The target is a virulence-associated E family protein from an unclassified Candidatus Cardinium, or possibly one domain of it: MIMLVEKRPVVETEQKLVVDQGVNKEKTIKTKEMILQRTNQVSLISHLVSGFDPVNVEGNYQSKSSSRVSIYFGKVSKKWKFKCHQTDQEGDVFALWGYCYGLDYPTQLNDILEHMNRKLSLGL

The starting design is an 88-residue minibinder: SLKKAMKKIAKKYKKNPFVKPLVSYIMRKLKSKIDNPKKLEKLTKRFIKLLDPTIISNGVNTKPLKKIKKDLKKLLKAVKKERKKESQ

In silico complex, binder last:
Amino acid sequence: MIMLVEKRPVVETEQKLVVDQGVNKEKTIKTKEMILQRTNQVSLISHLVSGFDPVNVEGNYQSKSSSRVSIYFGKVSKKWKFKCHQTDQEGDVFALWGYCYGLDYPTQLNDILEHMNRKLSLGL
Amino acid sequence: SLKKAMKKIAKKYKKNPFVKPLVSYIMRKLKSKIDNPKKLEKLTKRFIKLLDPTIISNGVNTKPLKKIKKDLKKLLKAVKKERKKESQ
């Protein structure tokens, strides 16, 4: 809820124009690092789960896809991670995004990053 | 005063959209305890501690988060000083 409580920096019109075939801006390949320059892992999680505490992050939550997910901090990886115990799905916040929106991580990583950019209006 | 200190912190990050929502949330929660210095001290300590995984995990753009932690540590000192005055 907290970091970037304002989910809409109002920037993106590119999303609205994306259906126009043959007229497009050349898409730059996005990276996880580019996303994390414009937002952060906790803000990404806050978009994906209900009842989220932006300061006390670890816990079990209902995800946007209606699955319950466990969020925890990986001490070795030094990243926030999720696990869904029913499906045995797990990974980082980018994998969680894909899990919630039906995009396969890691094979659709570029689609995940583009979707994050559009949904959060990151202006990339 | 503690209210002034909280206002100063919120103002410091007003134009940084990366951290403004976090700072606003923290100051709102701390302000709700303004009349209970014991609870205010506890919550300030808790927020300082709970920021560490977020600072560690963000990787690339951690400087503003580290500054927020420093500002909370300064606020904690002010809260402790006010508690000590009241116990005398």

The site combines a largely polar stretch, target Gln37 to Val42, with hydrophobic surfaces at Pro54 and Val55 and at Phe73 and Trp80. The binder's third helix supplies most of the initial interface. Its Phe47 and Leu50 rest on target Val55, Pro53 meets the target's two aromatic residues, and Thr54 lies against target Val42. Further along, binder Ser57 forms hydrogen bonds with target Gln41 and Trp80. Binder Tyr25, in the second helix, covers target Pro54 and Val55. All structures and binding effects described here are computed, and so are plausible estimates rather than measurements.

Each design edits the best binder so far, called the parent. The first, p.Leu22Ser, underperforms the starting design in silico. Binder Leu22, in the second helix, has no consistent target contact, and the variant cannot be placed reliably on the target. A small polar serine may remove hydrophobic packing that supports the binder's own fold.

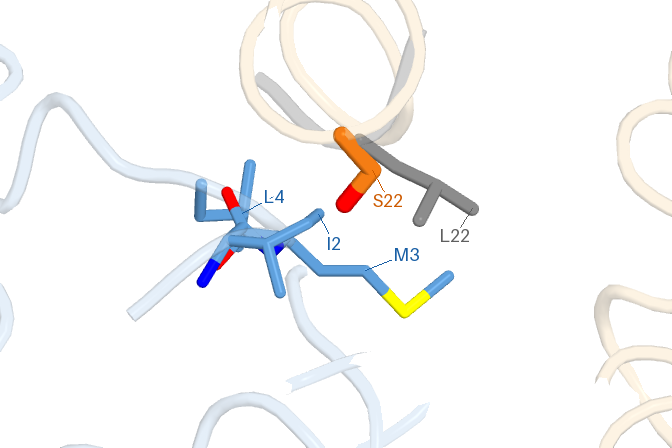
The p.Leu22Ser variant is overlaid on the parent's pose near target Ile2, Met3 and Leu4, with the old side chain gray, the new one orange and target residues blue. Only one of the repeated predictions is pictured each time, with dashes for its possible hydrogen bonds; only those that persist from model to model count as bonds in the text.

Combining p.Phe18Val with p.Asn58Ser also underperforms. In the parent, the binder's loop residue Phe18 lies against target Thr39 and Asn40, and binder Asn58 also touches that asparagine. Shortening both side chains plausibly uncovers this stretch, but the variant's placement is uncertain and this design alone cannot apportion the loss.

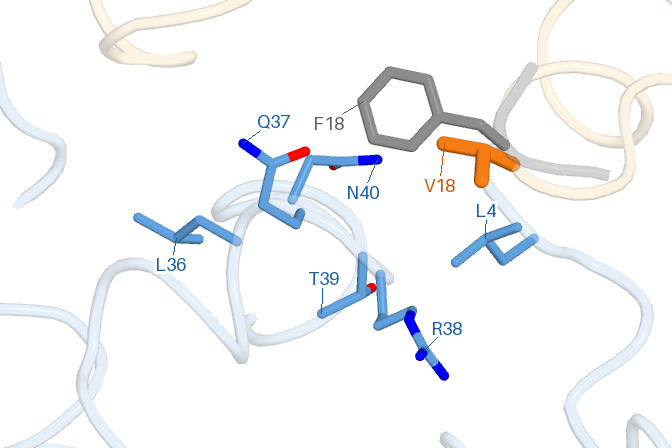
The p.Phe18Val edit is superimposed on the parent's pose beside target Leu36 to Asn40.

With p.Val60Leu, the design falls below the parent in silico. Binder Val60, in the loop after the third helix, contacts target Gln37. Leucine is also hydrophobic but is longer and branches further out, so shape may matter here, although there is no dependable pose to confirm this.

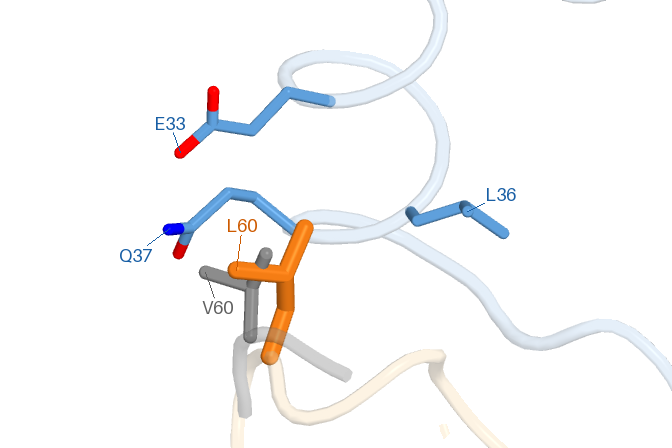
The p.Val60Leu edit is shown with target Glu33, Leu36 and Gln37.

The pair p.Lys20Arg and p.Leu22Phe performs about as well as the parent, which is retained. Neither original residue touches the target consistently, and the variant's binding mode is unresolved. Arginine preserves the positive charge and phenylalanine the hydrophobic bulk, which may explain why this pair is tolerated when serine at binder position 22 is not.

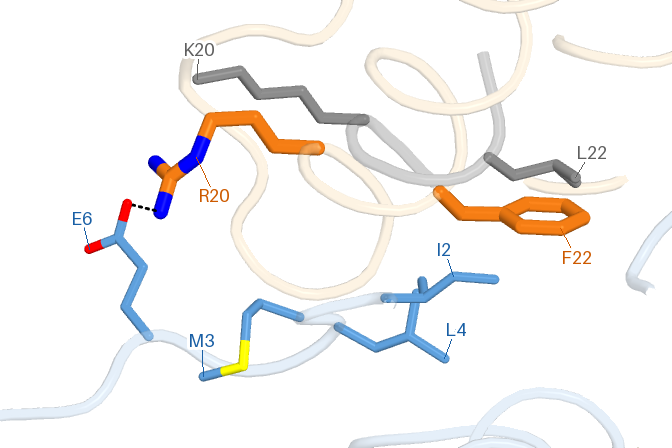
The p.Leu22Phe and p.Lys20Arg edits appear with target Ile2, Met3, Leu4 and Glu6.

A design carrying p.Leu22Lys and p.Pro53Phe underperforms. It puts a charge at a previously hydrophobic binder position and a large rigid ring where proline meets target Phe73 and Trp80. No trustworthy pose emerges, and either edit could be responsible.

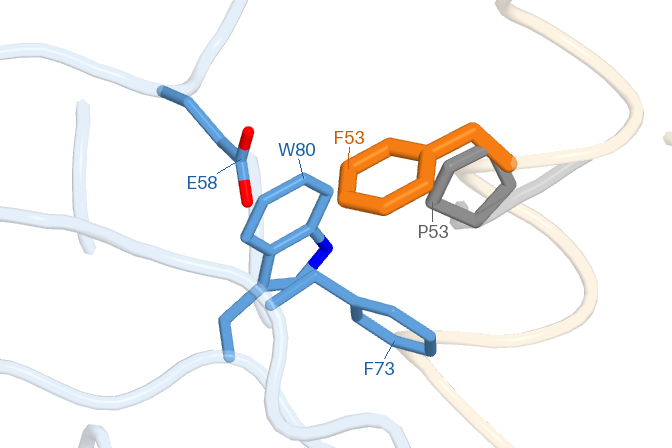
The p.Pro53Phe edit is overlaid on the parent's pose beside target Glu58, Phe73 and Trp80.

On its own, p.Asn58Ser underperforms in silico, so this half of the earlier pair is unfavorable by itself. Binder Asn58 sits at the end of the third helix against target Asn40. Serine remains polar but may be too short to engage that stretch, though its contacts cannot be assigned with confidence.

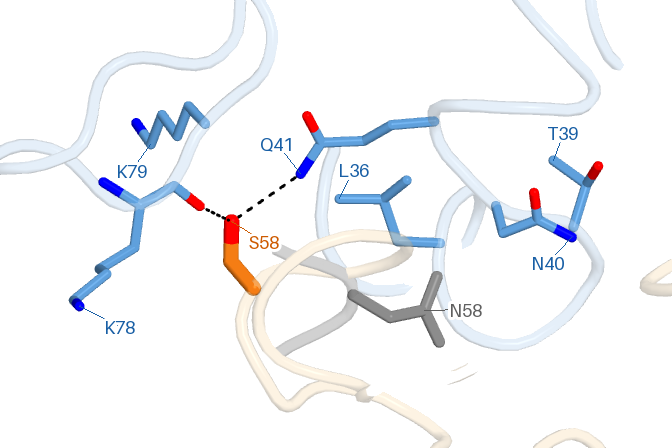
The p.Asn58Ser edit is shown with target Leu36, Thr39, Asn40 and Gln41.

The edit p.Pro21Thr outperforms the parent by a wide margin in silico and is carried forward. Binder Pro21 has no persistent target contact, and threonine only grazes target Ser43 and Ser46. The pose shifts, however: binder Phe18 gains packing against target Gln37 and Arg38 and a backbone hydrogen bond to target Asn40. In exchange, binder Tyr25 and Leu50 leave target Val55, and binder Ile56 leaves target Phe73. Replacing proline restores a backbone amide hydrogen in the second helix, so the benefit plausibly comes more from reseating the binder than from threonine's own contacts.

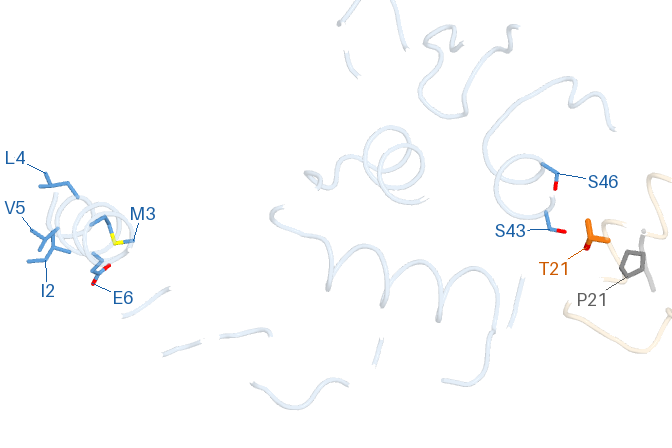
The p.Pro21Thr edit appears with target Ser43, Ser46 and Ile2 to Glu6.

Against this new parent, p.Phe18His with p.Asn61Gln underperforms. Binder Phe18 spans target Gln37 to Asn40, whereas histidine touches only Arg38 and bonds to its backbone. Binder Asn61 packs against target Gln37 and forms a hydrogen bond with its backbone, but the longer glutamine keeps no regular contact. The pose also moves. Both binder loops appear to lose some hold on the polar stretch, and their shares of the loss cannot be separated.

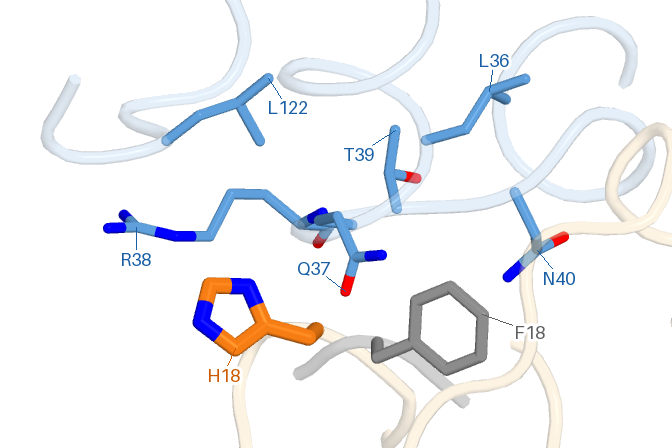
The p.Phe18His edit is shown with target Leu36 to Asn40 and Leu122.

Introducing p.Ile34Lys makes the design underperform severely. Binder Ile34 is a loop residue without stable target contacts, and the variant has no reliable pose, so contacts do not explain the result. The isoleucine may stabilize the binder through hydrophobic packing that a charged lysine cannot supply.

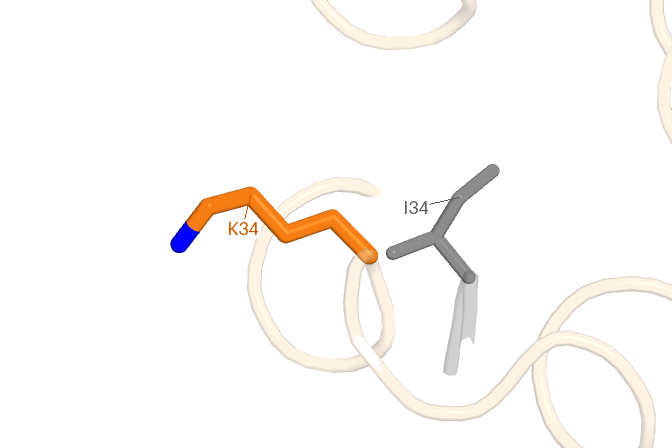
The p.Ile34Lys edit is shown with no target residue near enough to draw.

Together, p.Arg46Trp and p.Leu50Pro fall far below the parent in silico. Binder Arg46 lies against target Val55, and binder Leu50 against target Val57 and Trp80, while the variant cannot be positioned with confidence. Proline within the third helix probably distorts it while removing a hydrophobic contact, although the bulky tryptophan may also contribute.

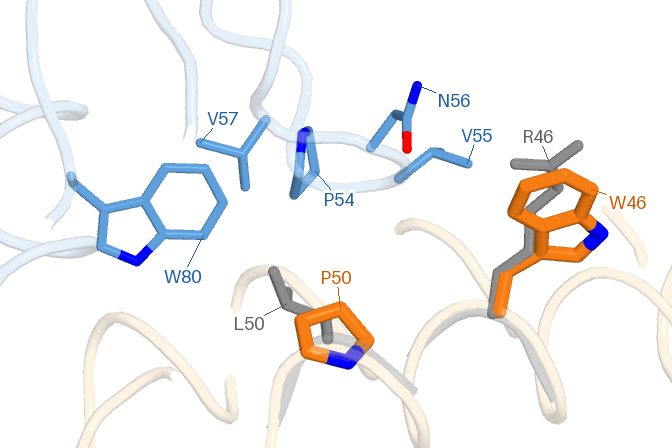
The p.Leu50Pro and p.Arg46Trp edits are superimposed on the parent's pose near target Pro54 to Val57 and Trp80.

The design with p.Pro53Leu greatly outperforms the parent in silico and replaces it. Proline touches target Phe73 and Trp80, while leucine here touches only Phe73. Elsewhere, hydrogen bonds appear from binder Tyr25 to target Asp53, and from binder Arg46 to target Asn56 and the Val55 backbone, as binder Tyr25 and Lys29 give up some packing. Leucine may regularize the helix while still offering a hydrophobic side chain to the aromatic surface. Phenylalanine at this position is tested only alongside p.Leu22Lys, so the two replacements cannot be compared directly.

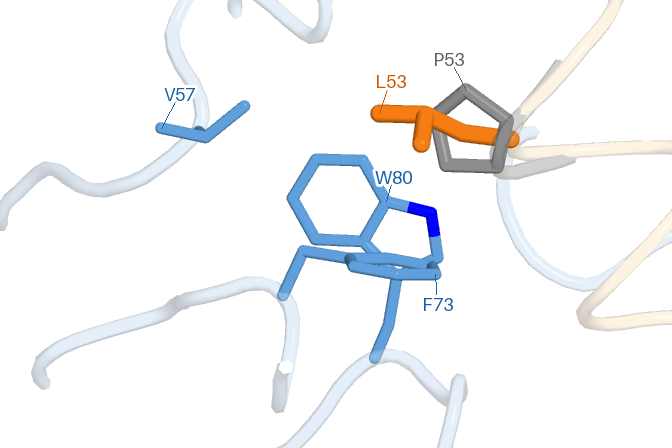
The p.Pro53Leu edit appears with target Val57, Phe73 and Trp80.

Next, p.Arg46Thr underperforms. Threonine maintains packing against target Val55 but lacks arginine's hydrogen bonds to that residue's backbone and to target Asn56. It also branches at the beta carbon, which is generally unfavorable in a helix.

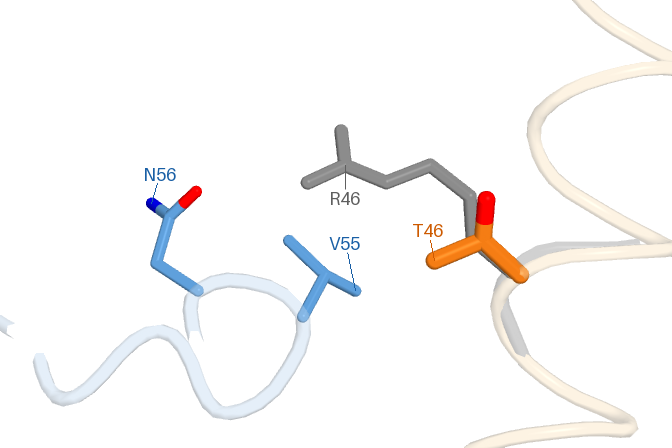
The p.Arg46Thr edit is shown beside target Val55 and Asn56.

At the same position, p.Arg46Asn roughly matches the parent in silico, and arginine stays. Asparagine likewise keeps only the packing on target Val55, and the bond from binder Tyr25 to target Asp53 disappears too. Loss of arginine's hydrogen bonds therefore cannot by itself explain the threonine result. Side-chain shape is a possible cause, but the contacts do not settle it.

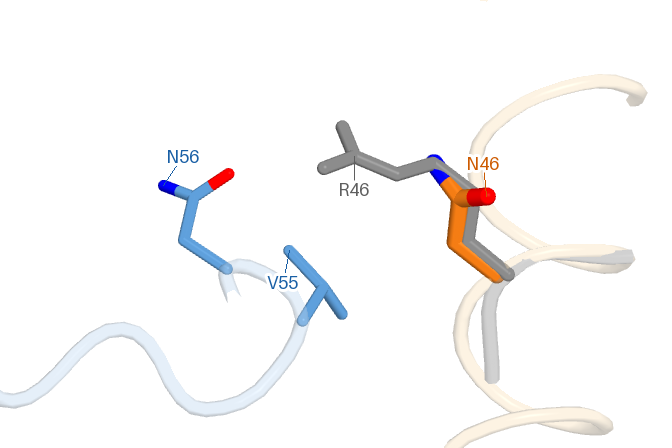
The p.Arg46Asn edit is shown beside target Val55 and Asn56.

With p.Asn58Thr, the design underperforms heavily. In the current parent, binder Asn58 forms hydrogen bonds with the backbone of target Leu36 and Gln41 and nestles against target Leu36 and Asn40. The variant yields no credible pose. Since serine is also unfavorable, a short hydroxyl side chain seems unable to reproduce an amide's reach and bonding geometry.

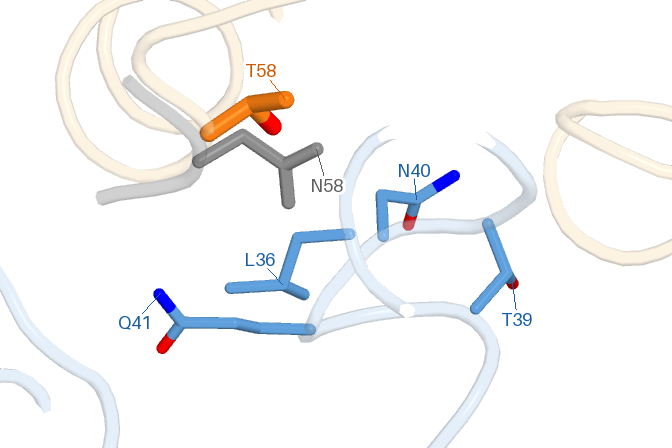
The p.Asn58Thr edit appears with target Leu36, Thr39, Asn40 and Gln41.

The neighboring edit p.Ser57Val also underperforms by a large margin. Binder Ser57 makes a backbone hydrogen bond with target Gln41 and lies against target Phe73. Valine's placement is uncertain, but its branched, nonpolar side chain may crowd a point where the chains approach closely.

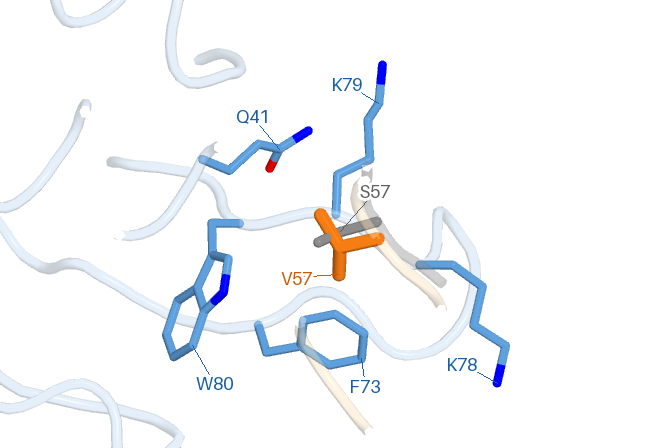
The p.Ser57Val edit is shown with target Gln41, Phe73, Lys78, Lys79 and Trp80.

Pairing p.Phe47Leu with p.Thr54Val outperforms the parent in silico, and both edits are kept. Leucine preserves phenylalanine's contact with target Val55. Valine packs against target Asn40 and Val42, which threonine only brushes, suggesting that a methyl group suits this spot better than a hydroxyl. Binder Thr21 also settles against target Ser43, and binder Tyr25 gains packing on target Asp53 and a hydrogen bond to the target's Val55 backbone, while binder Leu22 loses contact with target Val42. Neither edit is tested alone, so the gain belongs to the pair.

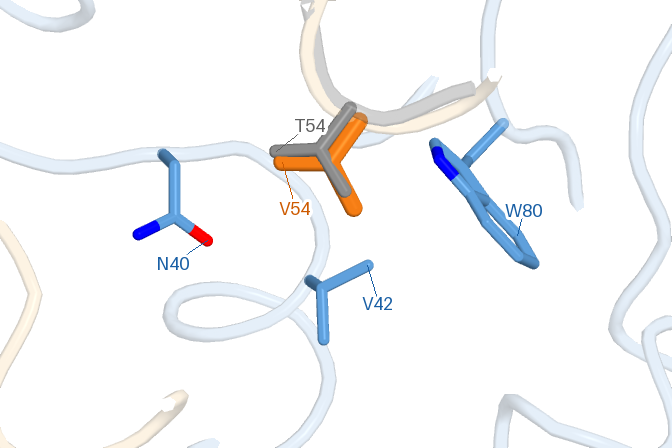
The p.Thr54Val edit appears with target Asn40, Val42 and Trp80.

The best design overall carries p.Pro21Thr, p.Phe47Leu, p.Pro53Leu and p.Thr54Val. It far outperforms the starting design in silico, and its interface is predicted with confidence. Its sequence is: SLKKAMKKIAKKYKKNPFVKTLVSYIMRKLKSKIDNPKKLEKLTKRLIKLLDLVIISNGVNTKPLKKIKKDLKKLLKAVKKERKKESQ

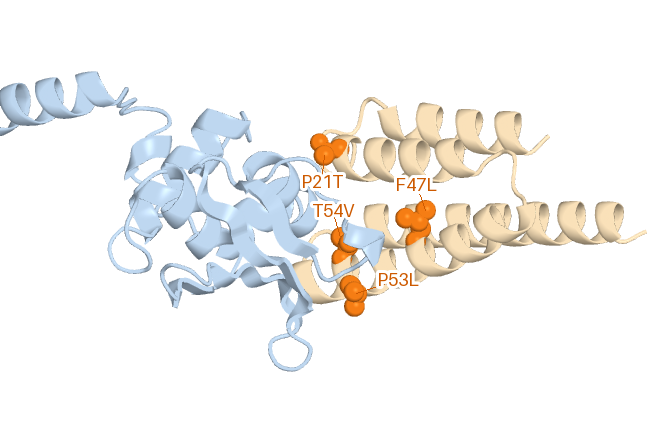
The whole final complex is shown with the target pale blue, the binder pale orange and side chains that differ from the start as orange spheres.

Against this target, the predictions favor a binder whose third helix presents an aliphatic face: Leu47 on target Val55, Leu50 on target Pro54 and Trp80, Leu53 on target Val57, Phe73 and Trp80, and Val54 on target Asn40 and Val42. Along the target's polar stretch, they favor a small serine at binder position 57 and an asparagine at 58 that bonds to the target backbone. The binder's aromatic Phe18 and hydrogen-bonding Asn61 also appear worth keeping, although the evidence comes from paired edits. Target Asp53 is met by a hydrogen bond from binder Tyr25 and a salt bridge from binder Lys29, while binder position 46 accepts arginine or asparagine more readily than threonine.

The predictions disfavor proline at the helical binder positions examined, valine at 57, short hydroxyl side chains at 58 and leucine at 60. They also favor keeping binder positions 22 and 34 hydrophobic, probably because residues with little target contact can still support the fold that presents the interface.